# Tuning an antibody against a Bacillales post-transcriptional regulator

The target is a post-transcriptional regulator from Bacillales, or possibly one domain of it: MPEHELMQCIEELCNSKAREFRMYGYENVTGEQVWACVSENYRRGWPRLNRLVNDIISLKANRFMNWLMLSVYKDDDDKNEKK

The starting antibody Fv, numbered sequentially along its heavy (H:) and light (L:) chains: VH: DVQLQESGPSLVKPSQTLSLTCSVTGDSVTRQSWSWIRKFPGNRLEYMGFVLTNGVIYYNPSLKSRISITRDTSKNQYYLDLNSVTTEDTATYYCANVRLTYWGQGTLVTVSA VL: DIVLTQSPATLSVTPGNSVSLSCRASQSVGNRVHWYQQKSHESPRLLIKYASTRLSGIPSRFSGSGSGTDFTLSINSVETEDFGMYFCQQVRDVPFTFGGGTKLEIK

Co-folded model of the target and the binder:
């Protein structure tokens, strides 16, 4: 699959997942945030296409929100502790 | 230095909307993530929902379709709206940051005919 | 939702004695449990984060332990200002649920 077609597919899948999360009551979720969450583990290497697609499709709302919250808890801890 | 203060009615009739305001001093409402917590008679606590600094909002599924959390930057406030209340919504309501290290004083809201 | 069960519901203690409060999760939450104190007519106060990390300003007689599903808040030599409600909270999965509380009261 050509690289530009792959990136369009990823964008469409992530936008669809973000719409799914918004239906569950998570407002203002974007496909870019979904992609950032899914791709966090890809720093060591790009996975095969079928795993990449499955990682997006299988992402659960609680896992996604907990991923968002890790940075909030870390940043708030740094601001409020030891300063 | 951050201080939170809840305000709103103490009595709401069933089927109406419960609306509360949290006034934030000591920081901008957009620079932290904020939440609403309630404590029922009998000491049960419930995390109702939150709004993150990037604008993402979460609502507890137990309150889905009834709850709304919003912010107003110009007034440095954030809000809770809870629709279609019943007597089971009688509780003390708290505003707090997401990590629950800063809390408002709490406001008792009674839902009664 | 992850259910947290606190026991006992009420704990009567003479000041100077030590106590342990239990919190059990319905599934593993790692170390992602916080403990709160709420005295009469006050808002909750965070005591312990991540099972065992005491917040600044919390007396050293408070300590937390546990991981997975079983967590304990220990109060060494209870003082009169310690009476009130104690809650655990899991912060592993939304919604972040609380235990039903333990009331610590004077014997």
């Amino acid at each position: 699959m050509p690289e530009h077609e792959l990136m369009q597919c990823i964008e469409e899948l992530c936008n669809s997942k973000a719409r799914e999360f918004r239906m569950y009551g998570y407002e203002n979720v974007t496909g870019e945030q979904v992609w950032a969450c899914v791709s966090e583990n890809y720093r060591r290497g790009w996975p095969r296409l079928n795993r990449l697609v499955n990682d997006i499709i299988s992402l659960k709302a609680n896992r996604f929100m907990n991923w968002l919250m890790l940075s909030v808890y870390k940043d708030d801890d740094d601001k409020n502790e030891k300063k | 230095d951050v201080q939170l203060q809840e305000s709103g009615p103490s009595l709401v009739k069933p089927s109406q909307t419960l609306s509360l305001t949290c006034s934030v001093t000591g920081d901008s409402v957009t620079r932290q993530s904020w939440s609403w917590i309630r404590k029922f008679p009998g000491n049960r606590l419930e995390y109702m929902g939150f709004v993150l600094t990037n604008g993402v909002i979460y609502y507890n599924p137990s309150l889905k379709s009834r709850i709304s959390i919003t912010r107003d930057t110009s007034k440095n406030q954030y809000y809770l709206d809870l629709n279609s209340v019943t007597t089971e919504d009688t509780a003390t309501y708290y505003c707090a940051n997401v990590r629950l290290t800063y809390w408002g004083q709490g406001t008792l809201v009674t839902v009664s005919a | 939702d992850i259910v947290l069960t606190q026991s006992p519901a009420t704990l009567s203690v003479t000041p100077g004695n030590s106590v342990s409060l239990s919190c059990r999760a319905s599934q593993s939450v790692g170390n992602r449990v916080h403990w709160y104190q709420q005295k009469s007519h006050e808002s909750p106060r965070l005591l312990i984060k991540y099972a065992s990390t005491r917040l600044s300003g919390i007396p050293s007689r408070f300590s937390g332990s546990g991981s997975g599903t079983d967590f304990t808040l220990s109060i060494n030599s209870v003082e009169t200002e310690d009476f009130g409600m104690y809650f655990c909270q899991q912060v592993r999965d939304v919604p972040f649920t609380f235990g039903g509380g333990t009331k610590l009261e004077i014997k």

Every structure and change in binding described here is computed rather than measured.

## CDR-H2 and CDR-L3 around the target's Met65

Problem: The antibody's H:Val56, in CDR-H2, rests against the target's Met65 and Leu68 (target residues carry no prefix). What does H:V56S do?

Solution: This substitution is predicted to diminish binding greatly, so the parent sequence, the best design so far, stays unchanged. No reliable pose emerges, but a polar hydroxyl probably suits this hydrophobic patch poorly.

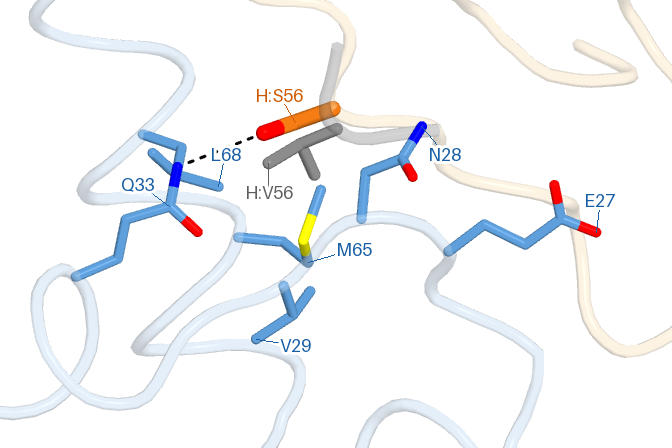
H:V56S near Met65 and Leu68, with the old side chain gray, the new one orange and target residues blue. The close-ups each come from a single predicted structure, whose polar contacts are dashed; the discussion ignores those that don't recur across predictions.

Problem: In CDR-L3, L:Val94 touches Asn62 and hydrogen-bonds to it through its own backbone. How does L:V94I fare?

Solution: The modelled interaction gets weaker, and valine stays. Isoleucine meets Met65, Asn66 and Met69, and the backbone bond moves to Asn66. The extra carbon may shift the loop.

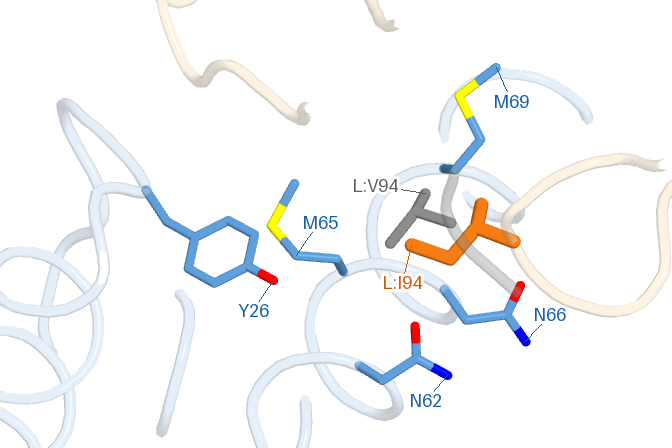
L:V94I beside Asn62, Met65, Asn66 and Met69.

## The loops around Tyr73 and Glu27

Problem: H:Arg99 in CDR-H3 contacts Tyr73 and forms a salt bridge with Asp76. L:His34 in CDR-L1 grazes Tyr73, while L:Val91 in CDR-L3 lies against it. What comes of H:R99K/L:H34Y/L:V91I?

Solution: This variant is predicted to boost binding and becomes the parent sequence. All three new side chains contact Tyr73, and H:Lys99 also reaches Val72. They may enclose the ring better, though their individual contributions are unknown.

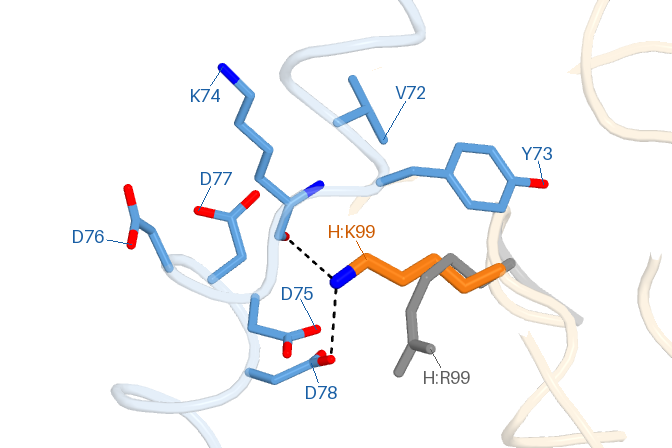
H:R99K with Val72, Tyr73 and Asp76.

Problem: H:Val56 now touches Val29, Met65 and Leu68, and neighbouring H:Ile57 leans on Glu27. What if both shrink, in H:V56A/H:I57V?

Solution: Predicted binding is about the same, and neither substitution is kept. H:Val57 still meets Glu27, while H:Ala56 only skims the target. Since alanine is tolerated in this pair, serine's trouble may be polarity more than size.

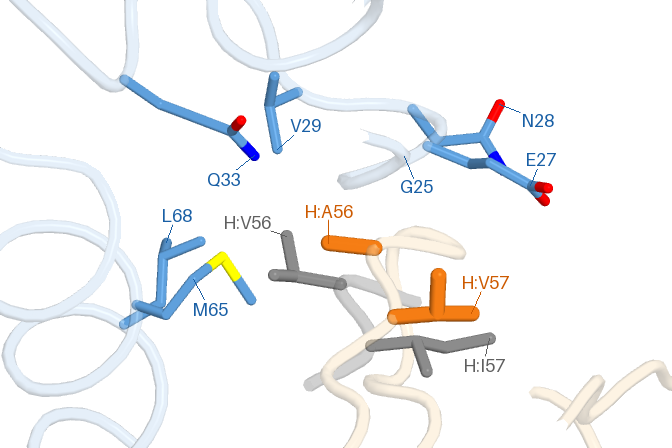
H:V56A/H:I57V near Glu27, Val29, Met65 and Leu68.

## The CDR3 loops at Met69

Problem: H:Val98 in CDR-H3 sits against Met69. What follows from lengthening it with H:V98L?

Solution: The modelled interaction gets much weaker, so the variant is dropped. Leucine keeps Met69 and adds packing and a backbone hydrogen bond with Tyr73, but H:Ile57 loses Glu27. The local contacts do not explain so large a decline.

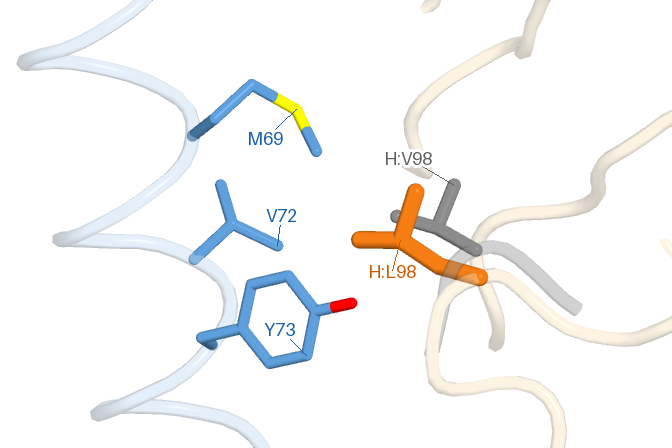
H:V98L among Met69, Val72 and Tyr73.

Problem: L:Phe96 in CDR-L3 touches Met69 and Tyr73. What is the effect of L:F96P?

Solution: Proline is predicted to stabilize the complex and joins the parent sequence. It contacts only Met69, and CDR-H2 gives up some packing, but salt bridges appear from L:Arg32 to Asp77 and from L:Lys49 to Asp76. A compact, rigid residue may let the light chain settle closer to these aspartates.

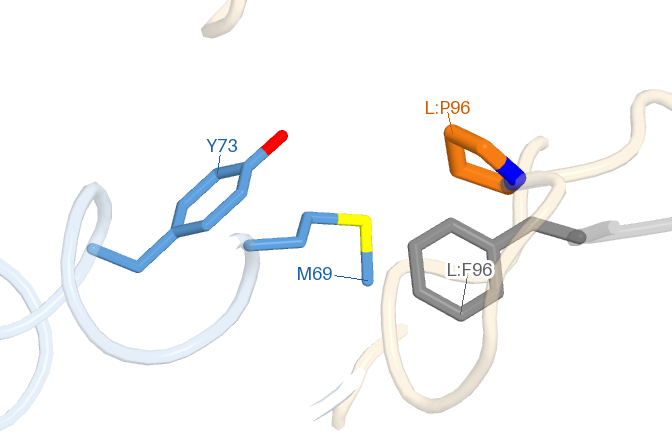
L:F96P next to Met69 and Tyr73.

## CDR-H2 along Tyr24 to Tyr26

Problem: H:Tyr59 in CDR-H2 just brushes Gly25, and L:Arg32 in CDR-L1 pairs with Asp77. How does H:Y59F/L:R32I compare?

Solution: The pair is predicted to boost binding, and both substitutions carry forward. H:Phe59 lies along Tyr24, Gly25 and Tyr26, with a backbone hydrogen bond to Tyr26, while L:Ile32 finds no lasting partner. The new packing plausibly outweighs the lost salt bridge.

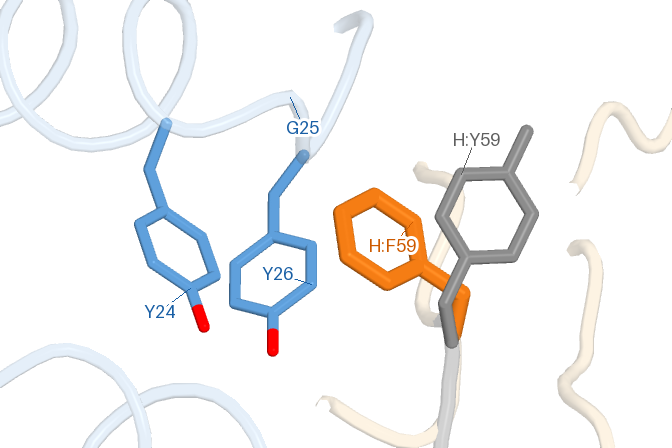
H:Y59F alongside Tyr24, Gly25 and Tyr26.

Problem: With H:Phe59 against that stretch, what happens when H:F59Y alone restores the hydroxyl?

Solution: The reversal is predicted to destabilize the complex, so phenylalanine remains. Tyrosine makes no persistent contact, and framework residue H:Lys64 loses Tyr24. This isolates a benefit of phenylalanine, perhaps because a hydroxyl is costly to bury here.

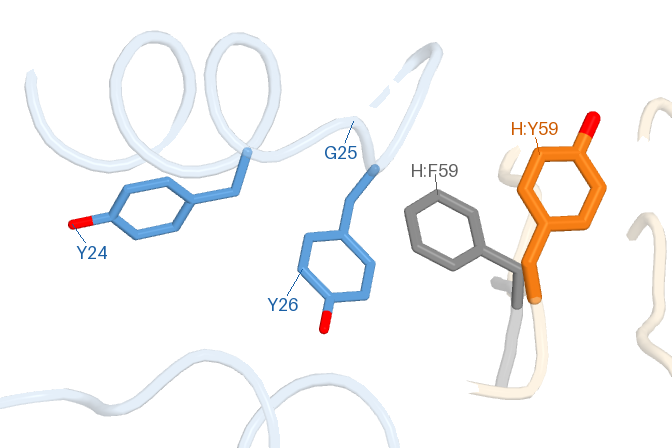
H:F59Y alongside Tyr24, Gly25 and Tyr26.

## The light chain at Asn66 and Lys83

Problem: L:Val94 now contacts Asn62, Met65, Asn66 and Met69, its backbone bonded to Asn66. What does trimming it with L:V94A do?

Solution: A far weaker modelled interaction results, and the parent sequence stands. Alanine keeps the hydrogen bond but loses Asn62 and Met65, and several CDR-H2 contacts disappear. A methyl group seems too small for this space.

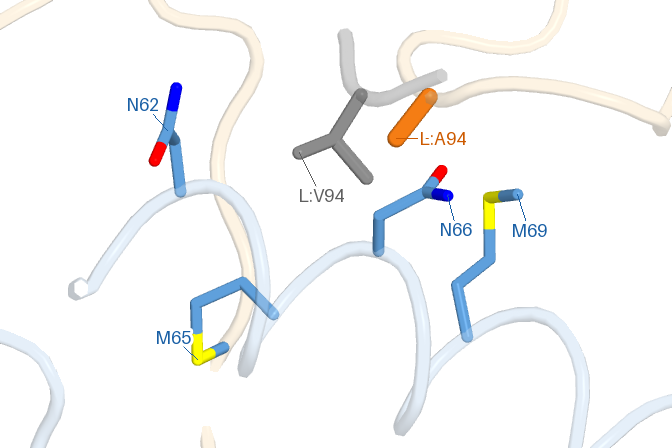
L:V94A facing Asn62, Met65, Asn66 and Met69.

Problem: And if L:V94L puts a longer side chain among those same neighbours?

Solution: Leucine is predicted to diminish binding and is set aside. It touches Met65 and Asn66 but not Met69, and its backbone bonds to Asn62. Taken with alanine and isoleucine, this suggests a site sized for valine.

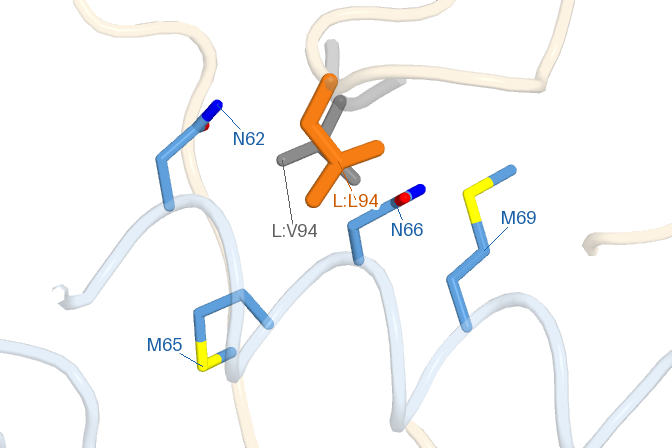
L:V94L facing Asn62, Met65, Asn66 and Met69.

Problem: L:Ser56 in CDR-L2 scarcely reaches Lys83. How does adding a positive charge with L:S56K play out?

Solution: The modelled interaction hardly changes, and serine stays. The new lysine has no consistent target contact and probably points into solvent.

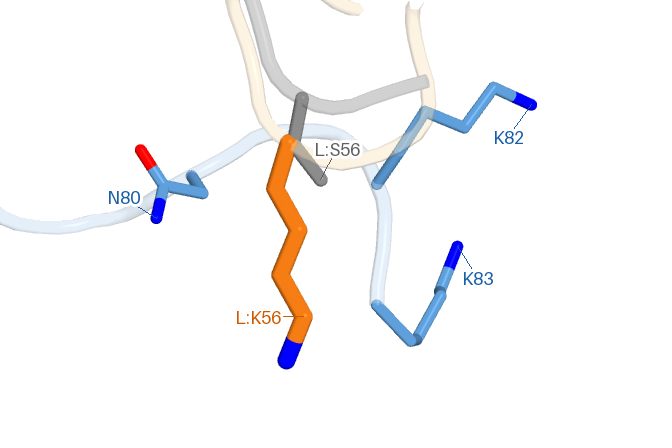
L:S56K near Asn80, Lys82 and Lys83.

Problem: L:Asp93 in CDR-L3 lightly touches Asn66 and Met69. What if L:D93N removes its charge?

Solution: Predicted binding holds roughly steady, leaving the parent sequence as it is. Asparagine merely grazes Asn66, so the charge appears to matter little.

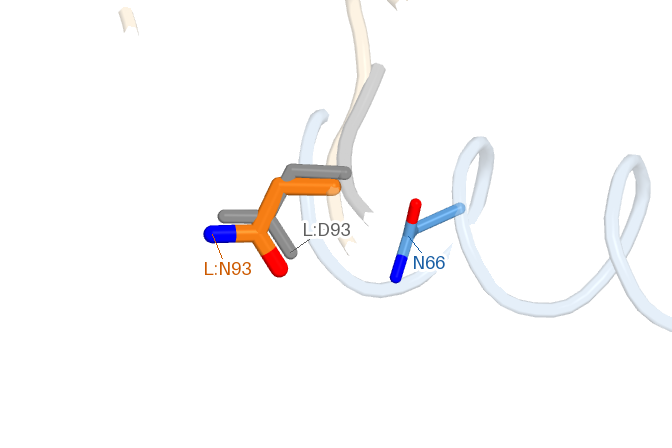
L:D93N beside Asn66.

## CDR-H2 aromatics and CDR-L1

Problem: H:Phe50 in CDR-H2 presses against Met69. How does the complex respond to H:F50P?

Solution: The substitution is predicted to destabilize it severely and is discarded. Proline hardly reaches Met69, contacts with Glu27 and Tyr24 are lost, and so is the H:Phe59 bond to Tyr26. The aromatic ring probably both covers Met69 and supports the loop, whose backbone proline may distort.

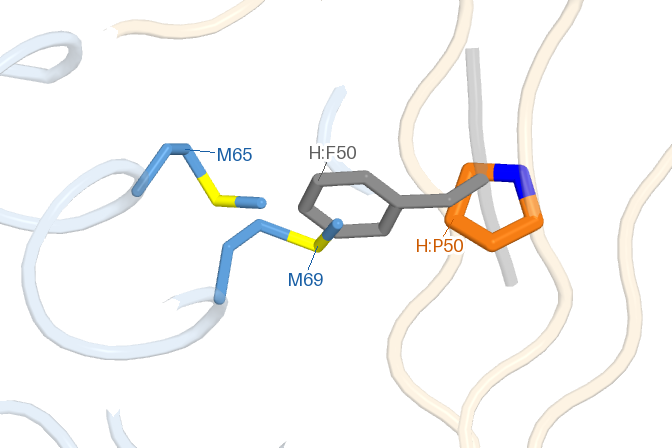
H:F50P with Met65 and Met69.

Problem: L:Ile32 has no stable contact with the target. What does returning to arginine with L:I32R do?

Solution: The modelled interaction gets stronger, making this variant the parent sequence. L:Arg32 regains its salt bridge to Asp77, H:Lys99 switches from Asp77 to Asp76, and L:Tyr50 engages both aspartates. Charge pairing is the likely reason, and the earlier double substitution apparently succeeds despite L:R32I.

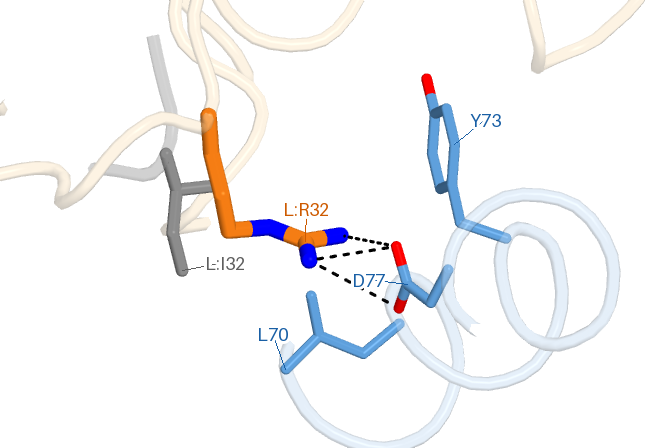
L:I32R near Leu70, Tyr73 and Asp77.

Problem: H:Tyr58 in CDR-H2 contacts Tyr26 and Met65. What is the result of H:Y58N?

Solution: Asparagine is predicted to diminish binding sharply, so tyrosine stays. H:Asn58 holds Met65 but loses Tyr26, while H:Phe59 loses Tyr24 and its hydrogen bond to Tyr26. The ring at H:Tyr58 may brace this whole segment.

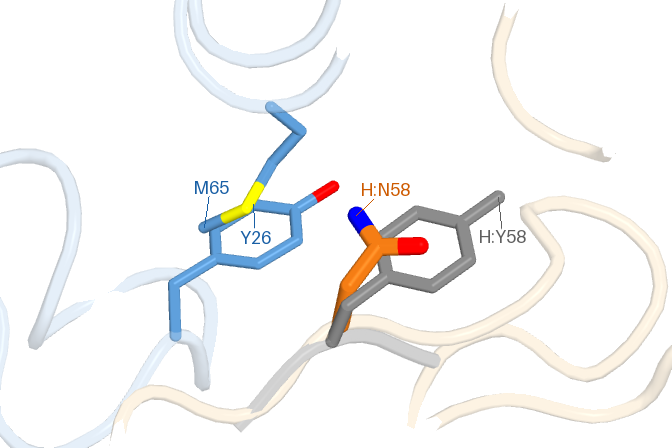
H:Y58N with Tyr26 and Met65.

## The whole interface

The best design carries H:Y59F/H:R99K/L:H34Y/L:V91I/L:F96P. Its interface is confidently modelled, and its predicted binding is far stronger than the starting antibody's.

Its sequence: VH: DVQLQESGPSLVKPSQTLSLTCSVTGDSVTRQSWSWIRKFPGNRLEYMGFVLTNGVIYFNPSLKSRISITRDTSKNQYYLDLNSVTTEDTATYYCANVKLTYWGQGTLVTVSA VL: DIVLTQSPATLSVTPGNSVSLSCRASQSVGNRVYWYQQKSHESPRLLIKYASTRLSGIPSRFSGSGSGTDFTLSINSVETEDFGMYFCQQIRDVPPTFGGGTKLEIK

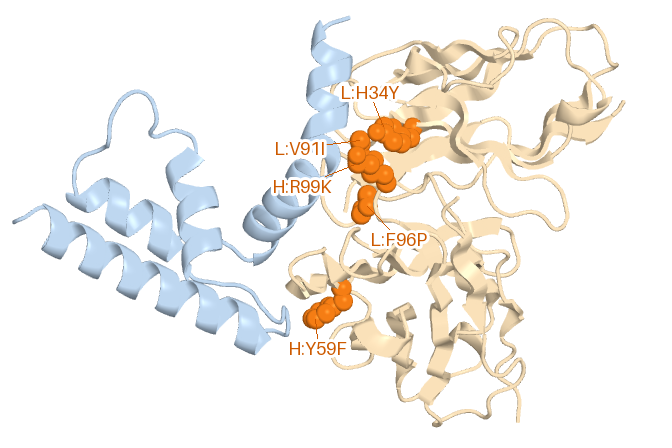
The final complex, with the target pale blue, the antibody pale orange and side chains that differ from the start as orange spheres.

Along the target's Tyr24 to Asn28, the predictions favor aromatic rings at H:Tyr58 and H:Phe59, supported by CDR-H2 backbone hydrogen bonds. Against Met65, Leu68 and Met69, they favor nonpolar side chains of fitting size: large at H:Phe50, compact at H:Val56, L:Val94 and L:Pro96. Around Tyr73, they prefer valine at H:Val98 and, as a group, H:Lys99, L:Tyr34 and L:Ile91. Asp76 and Asp77 are best met by positive charges, most clearly L:Arg32.

The predictions argue against adding a hydroxyl at H:Val56 or H:Phe59, removing the aromatic ring of H:Phe50 or H:Tyr58, enlarging H:Val98, or resizing L:Val94 in either direction.